Reading the interface of a minibinder against a mycobacterial DUF4439 protein

The starting design is a 91-residue minibinder that lays its strands and loops against helices and loops of a DUF4439 domain-containing protein from Mycobacterium.

Target sequence: MTSGKDADNAALCDALAIEHSTVYGYGIVSALSPPTVNDMVVEALGQHRQRRDDVIAMLAARKVNAPVAAAGYQL

Starting binder: MLEFVKLVKELMSGDDTEIEVHKGPNHYAIAIYSPKNNYLVILMKYDGEIYLKIFDVEVTENGHITDFDQLYFKPIKDLEELREIVNKYMN

Folding the sequences together gives this model.
């Protein structure tokens, strides 16, 4: 049985997983993109990193274990 | 470019650096990483110039990079300039 509180927490965890994936993707692009788009990509990465951190803080305030990043870049 | 890569490897403790080459349509990048210092160095060839990017990275216990914080991004002229800049971050 899922309460309204459990459904909200699940939605925040889903949002966090999306932000983890988005931060990872922009990170790779920031490293490999040509100089012409570098600053735009770095700005977008910062915005998504902030959204990620905001969701982590919301989950911590609700005493929910925040999921960790599912993907990583292997050199 | 080879001499630039060689210098970065030397400055990042050489023997344990990982190197990847990534090609785009109008540029290429050589990514250089050492687990000892959690920095990623990018040497990028674009429009006849060599660019240097330096990132502070977050890495899992398996050696996968999960976050990139760009600390430096500019074209560089020569090996002396590369040494000066990289030494600021590796020390």
């Amino acid at each position: 049985m899922t309460s309204g509180k459990d459904a909200d927490n699940a939605a925040l965890c889903d949002a966090l997983a999306i932000e983890h994936s988005t931060v990872y993707g922009y990170g790779i692009v920031s490293a490999l993109s040509p100089p012409t788009v570098n600053d735009m990509v770095v700005e977008a990465l910062g915005q998504h990193r902030q959204r990620r951190d905001d969701v982590i803080a919301m989950l911590a305030a609700r005493k929910v274990n925040a999921p960790v990043a599912a993907a990583g870049y292997q050199l | 470019m080879l001499e630039f890569v060689k210098l970065v490897k030397e400055l990042m403790s050489g023997d344990d650096t990982e190197i990847e080459v990534h090609k785009g349509p109008n540029h290429y990048a050589i990514a250089i990483y050492s687990p000892k210092n959690n920095y990623l160095v990018i040497l990028m060839k674009y429009d006849g110039e060599i660019y240097l990017k330096i990132f502070d990275v977050e890495v899992t216990e398996n050696g996968h990079i999960t976050d990139f914080d760009q600390l430096y991004f500019k074209p560089i002229k020569d090996l002396e300039e590369l040494r000066e800049i990289v030494n600021k971050y590796m020390n």

The binder's middle strands cover the target's stretch from S30 to T36. Its fifth strand sets F68 against the target's G27, I28 and A31, and forms salt bridges from D67 to the target's R49 and R52. The loop just before that strand follows the target's C-terminal tail. All structures here are computed, and every effect on binding is a prediction model's judgment of the interface, with nothing measured.

What does M44->W + I65->L do, given that the binder's M44 lies along the target's L32 to P35 and its I65 touches the target's Y73 and L75? The mutant scores below the start and is dropped. W44 reaches the same residues, but the binder's H27 loses hold of that loop, and L65 keeps its backbone hydrogen bond to Y73 while losing the packing there. Tryptophan may crowd the loop, though either mutation could be responsible.

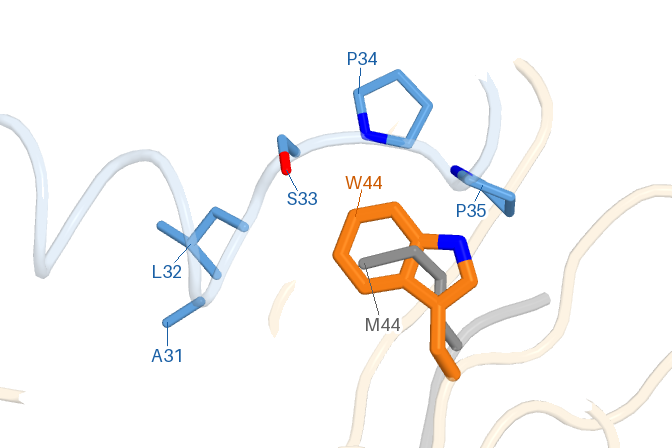
M44->W is shown near the target's A31 to P35, with the old side chain gray, the new one orange and target residues blue. Each close-up shows one of several predicted models, with close polar atoms joined by dashes; the text follows the consensus of the predictions, so the two can differ.

How does M44->V + D69->R fare, changing the same methionine and an aspartate that only grazes the target's R49? It is superior by the score and becomes the running best. V44 touches just P35, while the binder's H27 and A29 gain contact with the target's S33 and L32, so a smaller side chain may let the loop settle. R69 rests against R49 despite the like charge of R49 and R52. Neither mutation can be credited alone.

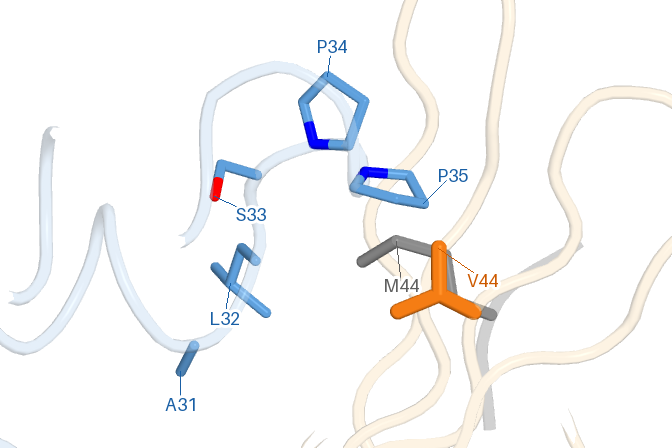
M44->V is shown with the target's A31 to P35.

What follows from Y51->W, where the binder's tyrosine rests on the target's P35? This mutant is expected to be a stronger binder and is carried forward. W51 still meets P35, and the binder's Y46 regains contact with the target's P34. Proline stacks well against aromatic rings, and the broader indole probably covers it better.

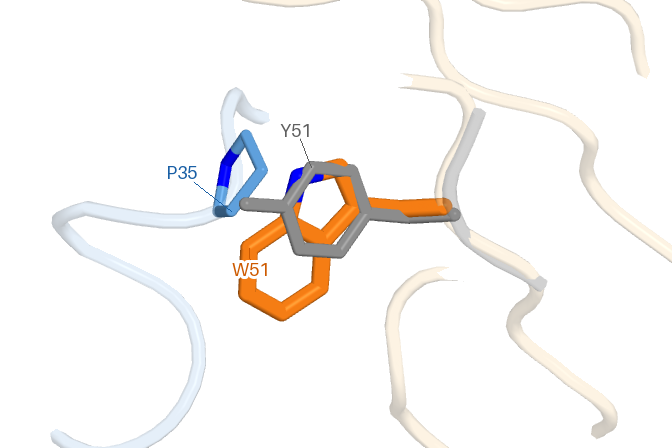
Y51->W is shown beside the target's P35.

The binder's Q70 hydrogen-bonds to the target's N38 and touches V42, while its F73 leans on P35 and N38; what comes of Q70->E + F73->A? The mutant scores far below the running best, and the model cannot place it reliably. Putting a negative charge near the target's D39 could hurt, as could removing an aromatic ring, but their effects cannot be separated.

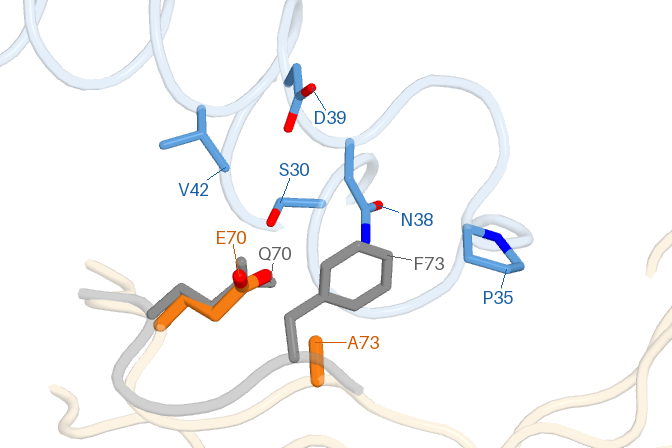
Q70->E + F73->A is shown with the target's S30, P35, N38, D39 and V42.

And V44->E + Q70->V, which replaces that glutamine along with a binder valine now just brushing the target's S33 and P35? The pair is predicted to be very harmful and is discarded. V70 still touches the target's V42 but cannot hydrogen-bond to N38, and E44 makes only faint contact with the loop. The missing bond and a charge beside a largely nonpolar loop are both plausible causes.

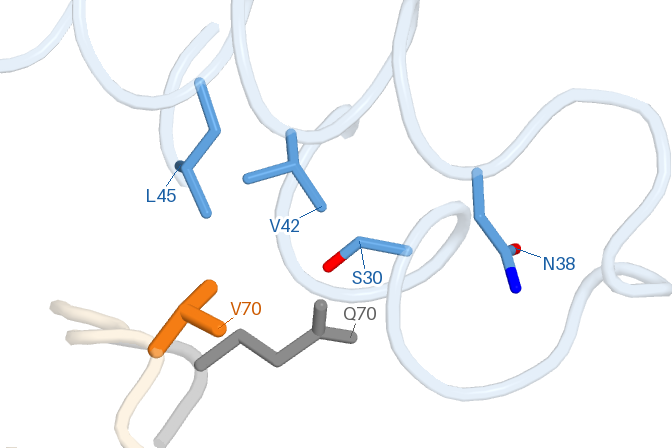
Q70->V is shown with the target's S30, N38, V42 and L45.

What happens with G24->F, at a binder loop glycine that has no steady target contact? The score is about level, so the running best stands. F24 reaches the target's L32, a nonpolar contact that seems to add little.

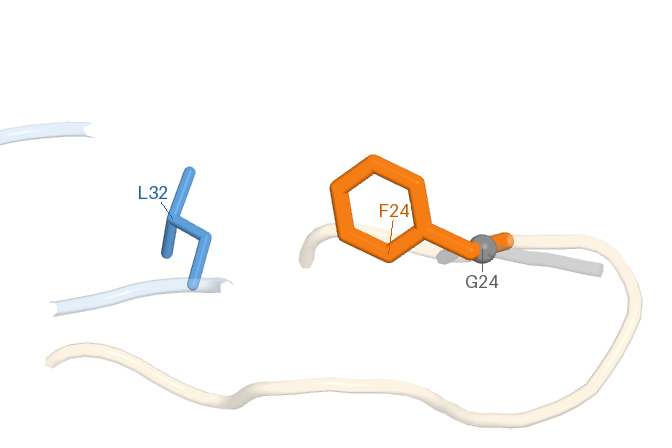
G24->F is shown next to the target's L32.

How does H64->K + I65->G compare, when the binder's H64 touches the target's G72 and hydrogen-bonds to Q74, and its I65 touches L75? It is inferior by the score and is set aside. K64 retains only G72, and G65 lets go of L75. Together they probably loosen the grip on the target's tail, with glycine also making the binder's loop more flexible.

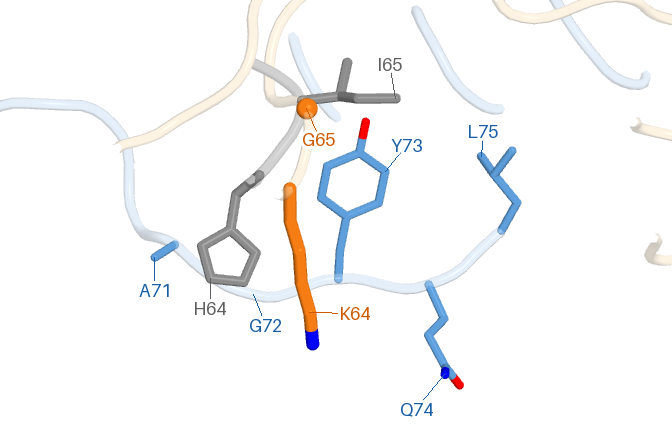
H64->K + I65->G is shown with the target's A71 to L75.

The binder's I42 sits against the target's A31, so what should I42->A do? It is predicted to be helpful, and the mutant becomes the running best. A42 still touches A31, the binder's K53 now packs there too, and its H64 gains a hydrogen bond to the target's A71 backbone. The smaller side chain likely lets the target's helix sit more comfortably against the sheet.

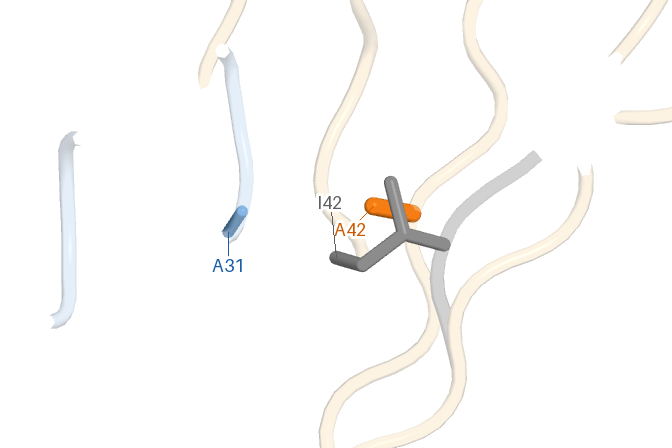
I42->A is shown facing the target's A31.

What about K53->R, where the binder's lysine hydrogen-bonds to the target's S30, S33 and N38 and touches A31? The mutant is expected to be a weaker binder, so lysine stays. R53 keeps those bonds and adds one to the A31 backbone, but the binder's H64 loses contacts with the target's A71 and Y73, and its Q70 leaves V42. The bulkier group may satisfy this site at the cost of the fit elsewhere.

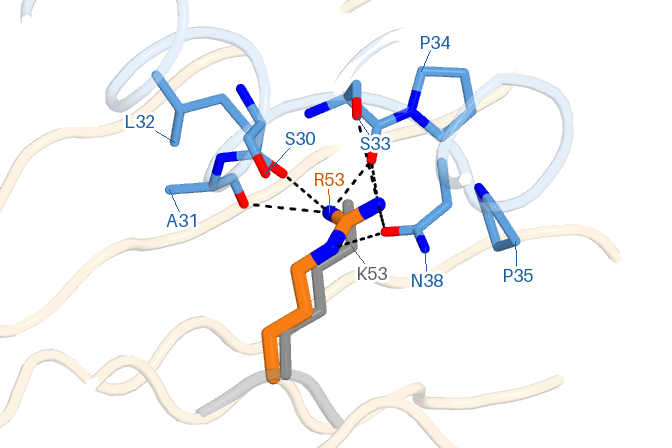
K53->R is shown with the target's S30 to P35 and N38.

Where does D56->E land, given that this binder aspartate has no lasting contact with the target? It scores about even and is not kept. Glutamate preserves the charge and makes no steady contact either.

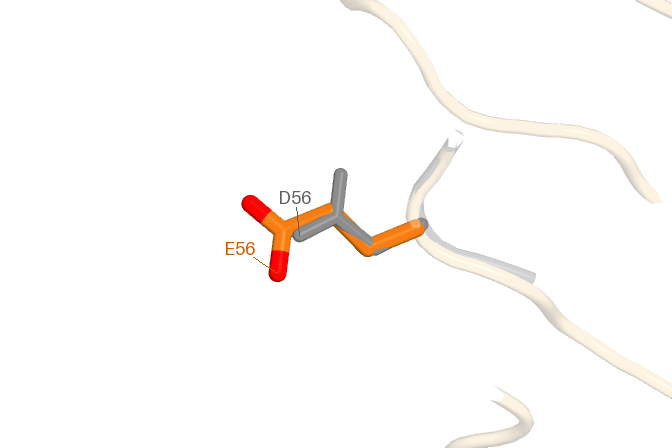
D56->E is shown, with no target residue near enough to draw.

What is the effect of A29->W + Q70->I, with the binder's A29 touching the target's L32 and its Q70 bonded to N38? The mutant falls far below the running best by the score. I70 touches the target's V42 and L45 but gives up the N38 bond. W29 still meets L32, while the binder's H22 loses its contact there and H27 its hydrogen bond. Crowding may contribute, and the loss of Q70 again accompanies a large drop, though never in isolation.

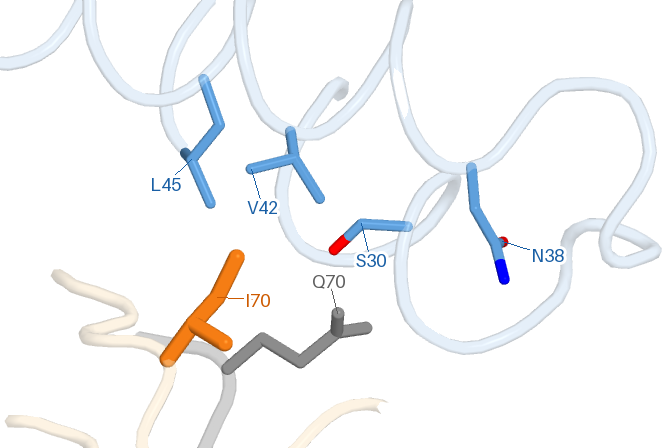
Q70->I is shown with the target's S30, N38, V42 and L45.

How does A42->R turn out, at the binder alanine facing the target's A31? It is predicted to be severely harmful, and no dependable bound arrangement emerges. With alanine also outscoring isoleucine, the likely explanation is a tight nonpolar spot with no room for a long, charged side chain.

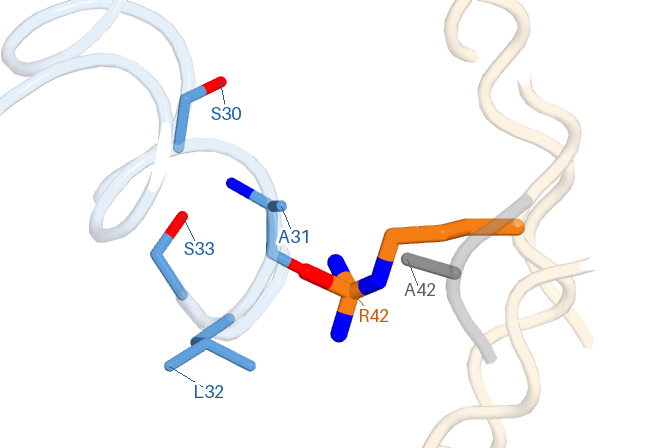
A42->R is shown with the target's S30 to S33.

In the binder, K9 sits on a helix without steady target contact and F55 lies against the target's S30 and A31; what does K9->I + F55->Y bring? The pair is predicted to be harmless but no help, and is left out. I9 stays clear of the target. Y55 adds hydrogen bonds to S30 and A31, perhaps offset by the binder's H64 losing contacts on the target's tail.

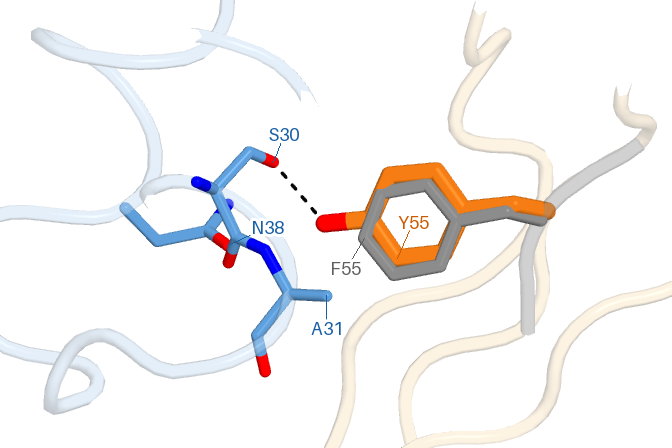
F55->Y is shown with the target's S30, A31 and N38.

How about H27->V + L40->Y, where the binder's H27 bonds to the target's L32 backbone and touches P34, and its L40 touches L75? The score hardly moves, and the running best is unchanged. V27 keeps P34 without the hydrogen bond, and Y40 meets A31 in place of L75. Neither lost contact appears essential, although the mutations could be compensating for each other.

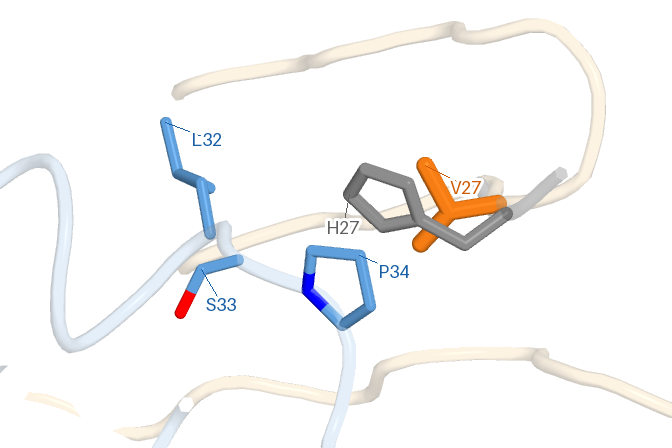
H27->V is shown with the target's L32, S33 and P34.

What does a repeat of G24->F give on the present running best, whose glycine still lacks a steady contact? Again it scores about the same and is not adopted. F24 finds the target's L32 as before, while the binder's H64 loses its packing against Q74.

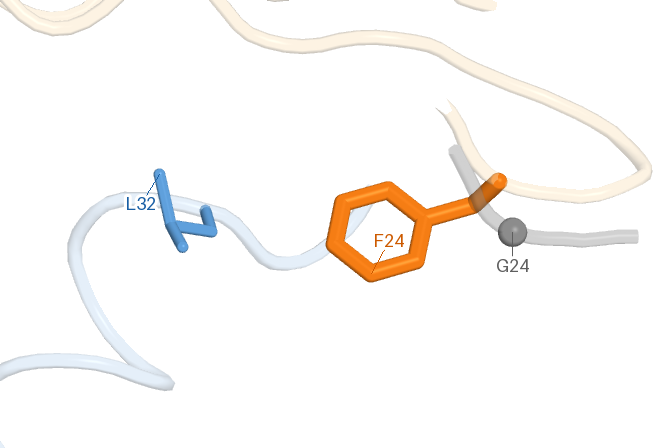
G24->F is shown with the target's L32.

The binder's H22 also touches the target's L32; what does H22->V change? Predicted binding is essentially unaltered, and histidine stays. V22 maintains the contact, suggesting that a modest nonpolar surface is enough here.

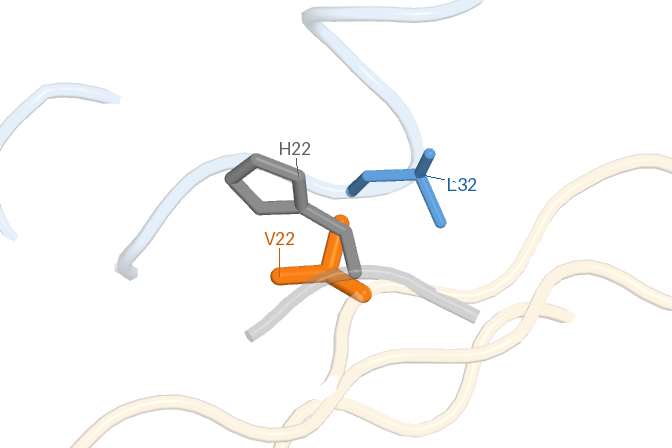
H22->V is shown beside the target's L32.

What comes of L71->I, at a leucine on the binder's fifth strand with no steady target contact? It roughly ties the running best and is not retained. Isoleucine is similar in size and chemistry, and it too stays out of the interface.

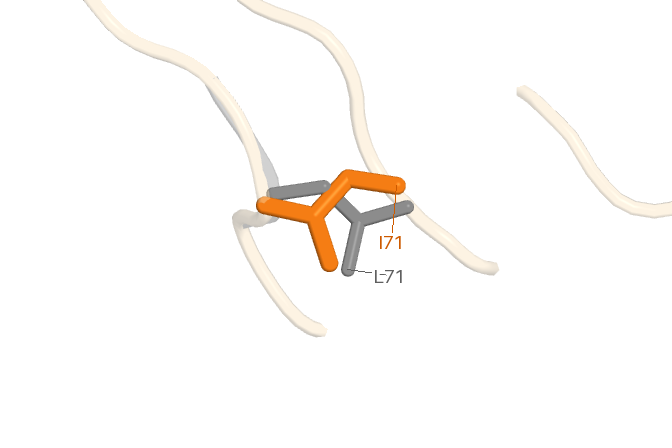
L71->I is shown, with no target residue close enough to appear.

How does H27->F score, replacing the binder histidine that bonds to the target's L32 backbone and touches P34? It is predicted to be neutral, so the running best holds. F27 lies against S33 and P34 without the hydrogen bond. As with valine, nonpolar contact seems an adequate substitute.

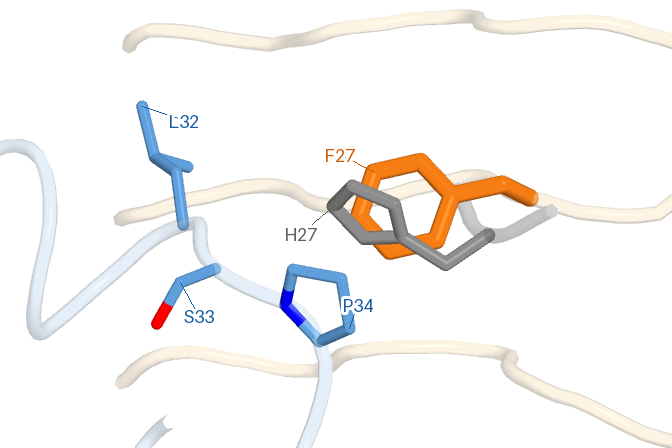
H27->F is shown with the target's L32, S33 and P34.

The overall best design carries I42->A + M44->V + Y51->W + D69->R. It scores far above the start, and its interface is predicted with confidence.

Final binder: MLEFVKLVKELMSGDDTEIEVHKGPNHYAIAIYSPKNNYLVALVKYDGEIWLKIFDVEVTENGHITDFRQLYFKPIKDLEELREIVNKYMN

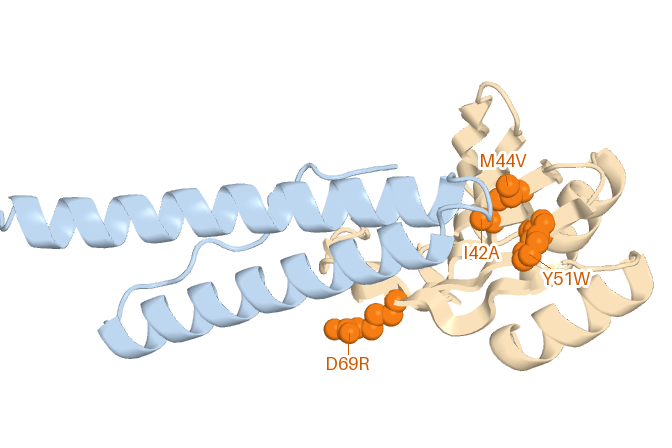
The whole final complex is shown with the target pale blue, the binder pale orange and the side chains that differ from the start as orange spheres.

Against this target, the predictions favor a close fit around its S30 to P35 stretch. That means a small side chain at binder position 42, a broad aromatic at 51 over the target's P35, and lysine at 53 to bond with the target's S30, S33 and N38. Valine at 44 and arginine at 69 are favored as a pair.

The predictions also support keeping the binder's Q70 and F73 beside the target's N38, and its H64 and I65 along the target's tail, although that evidence comes from double mutants. The binder's D67, paired with the target's R49 and R52, and its F68, set against Y24, G27 and I28, anchor the modelled interface but are never varied. Binder positions 22, 24 and 27 tolerate the nonpolar replacements tried, with no predicted gain.

The clearest things to avoid are arginine at binder positions 42 and 53 and, less certainly, the loss of glutamine at 70, glutamate at 44, or tryptophan at 29 or 44. Extra hydrogen bonds do not by themselves improve predicted binding, and a local gain can come with a poorer fit elsewhere.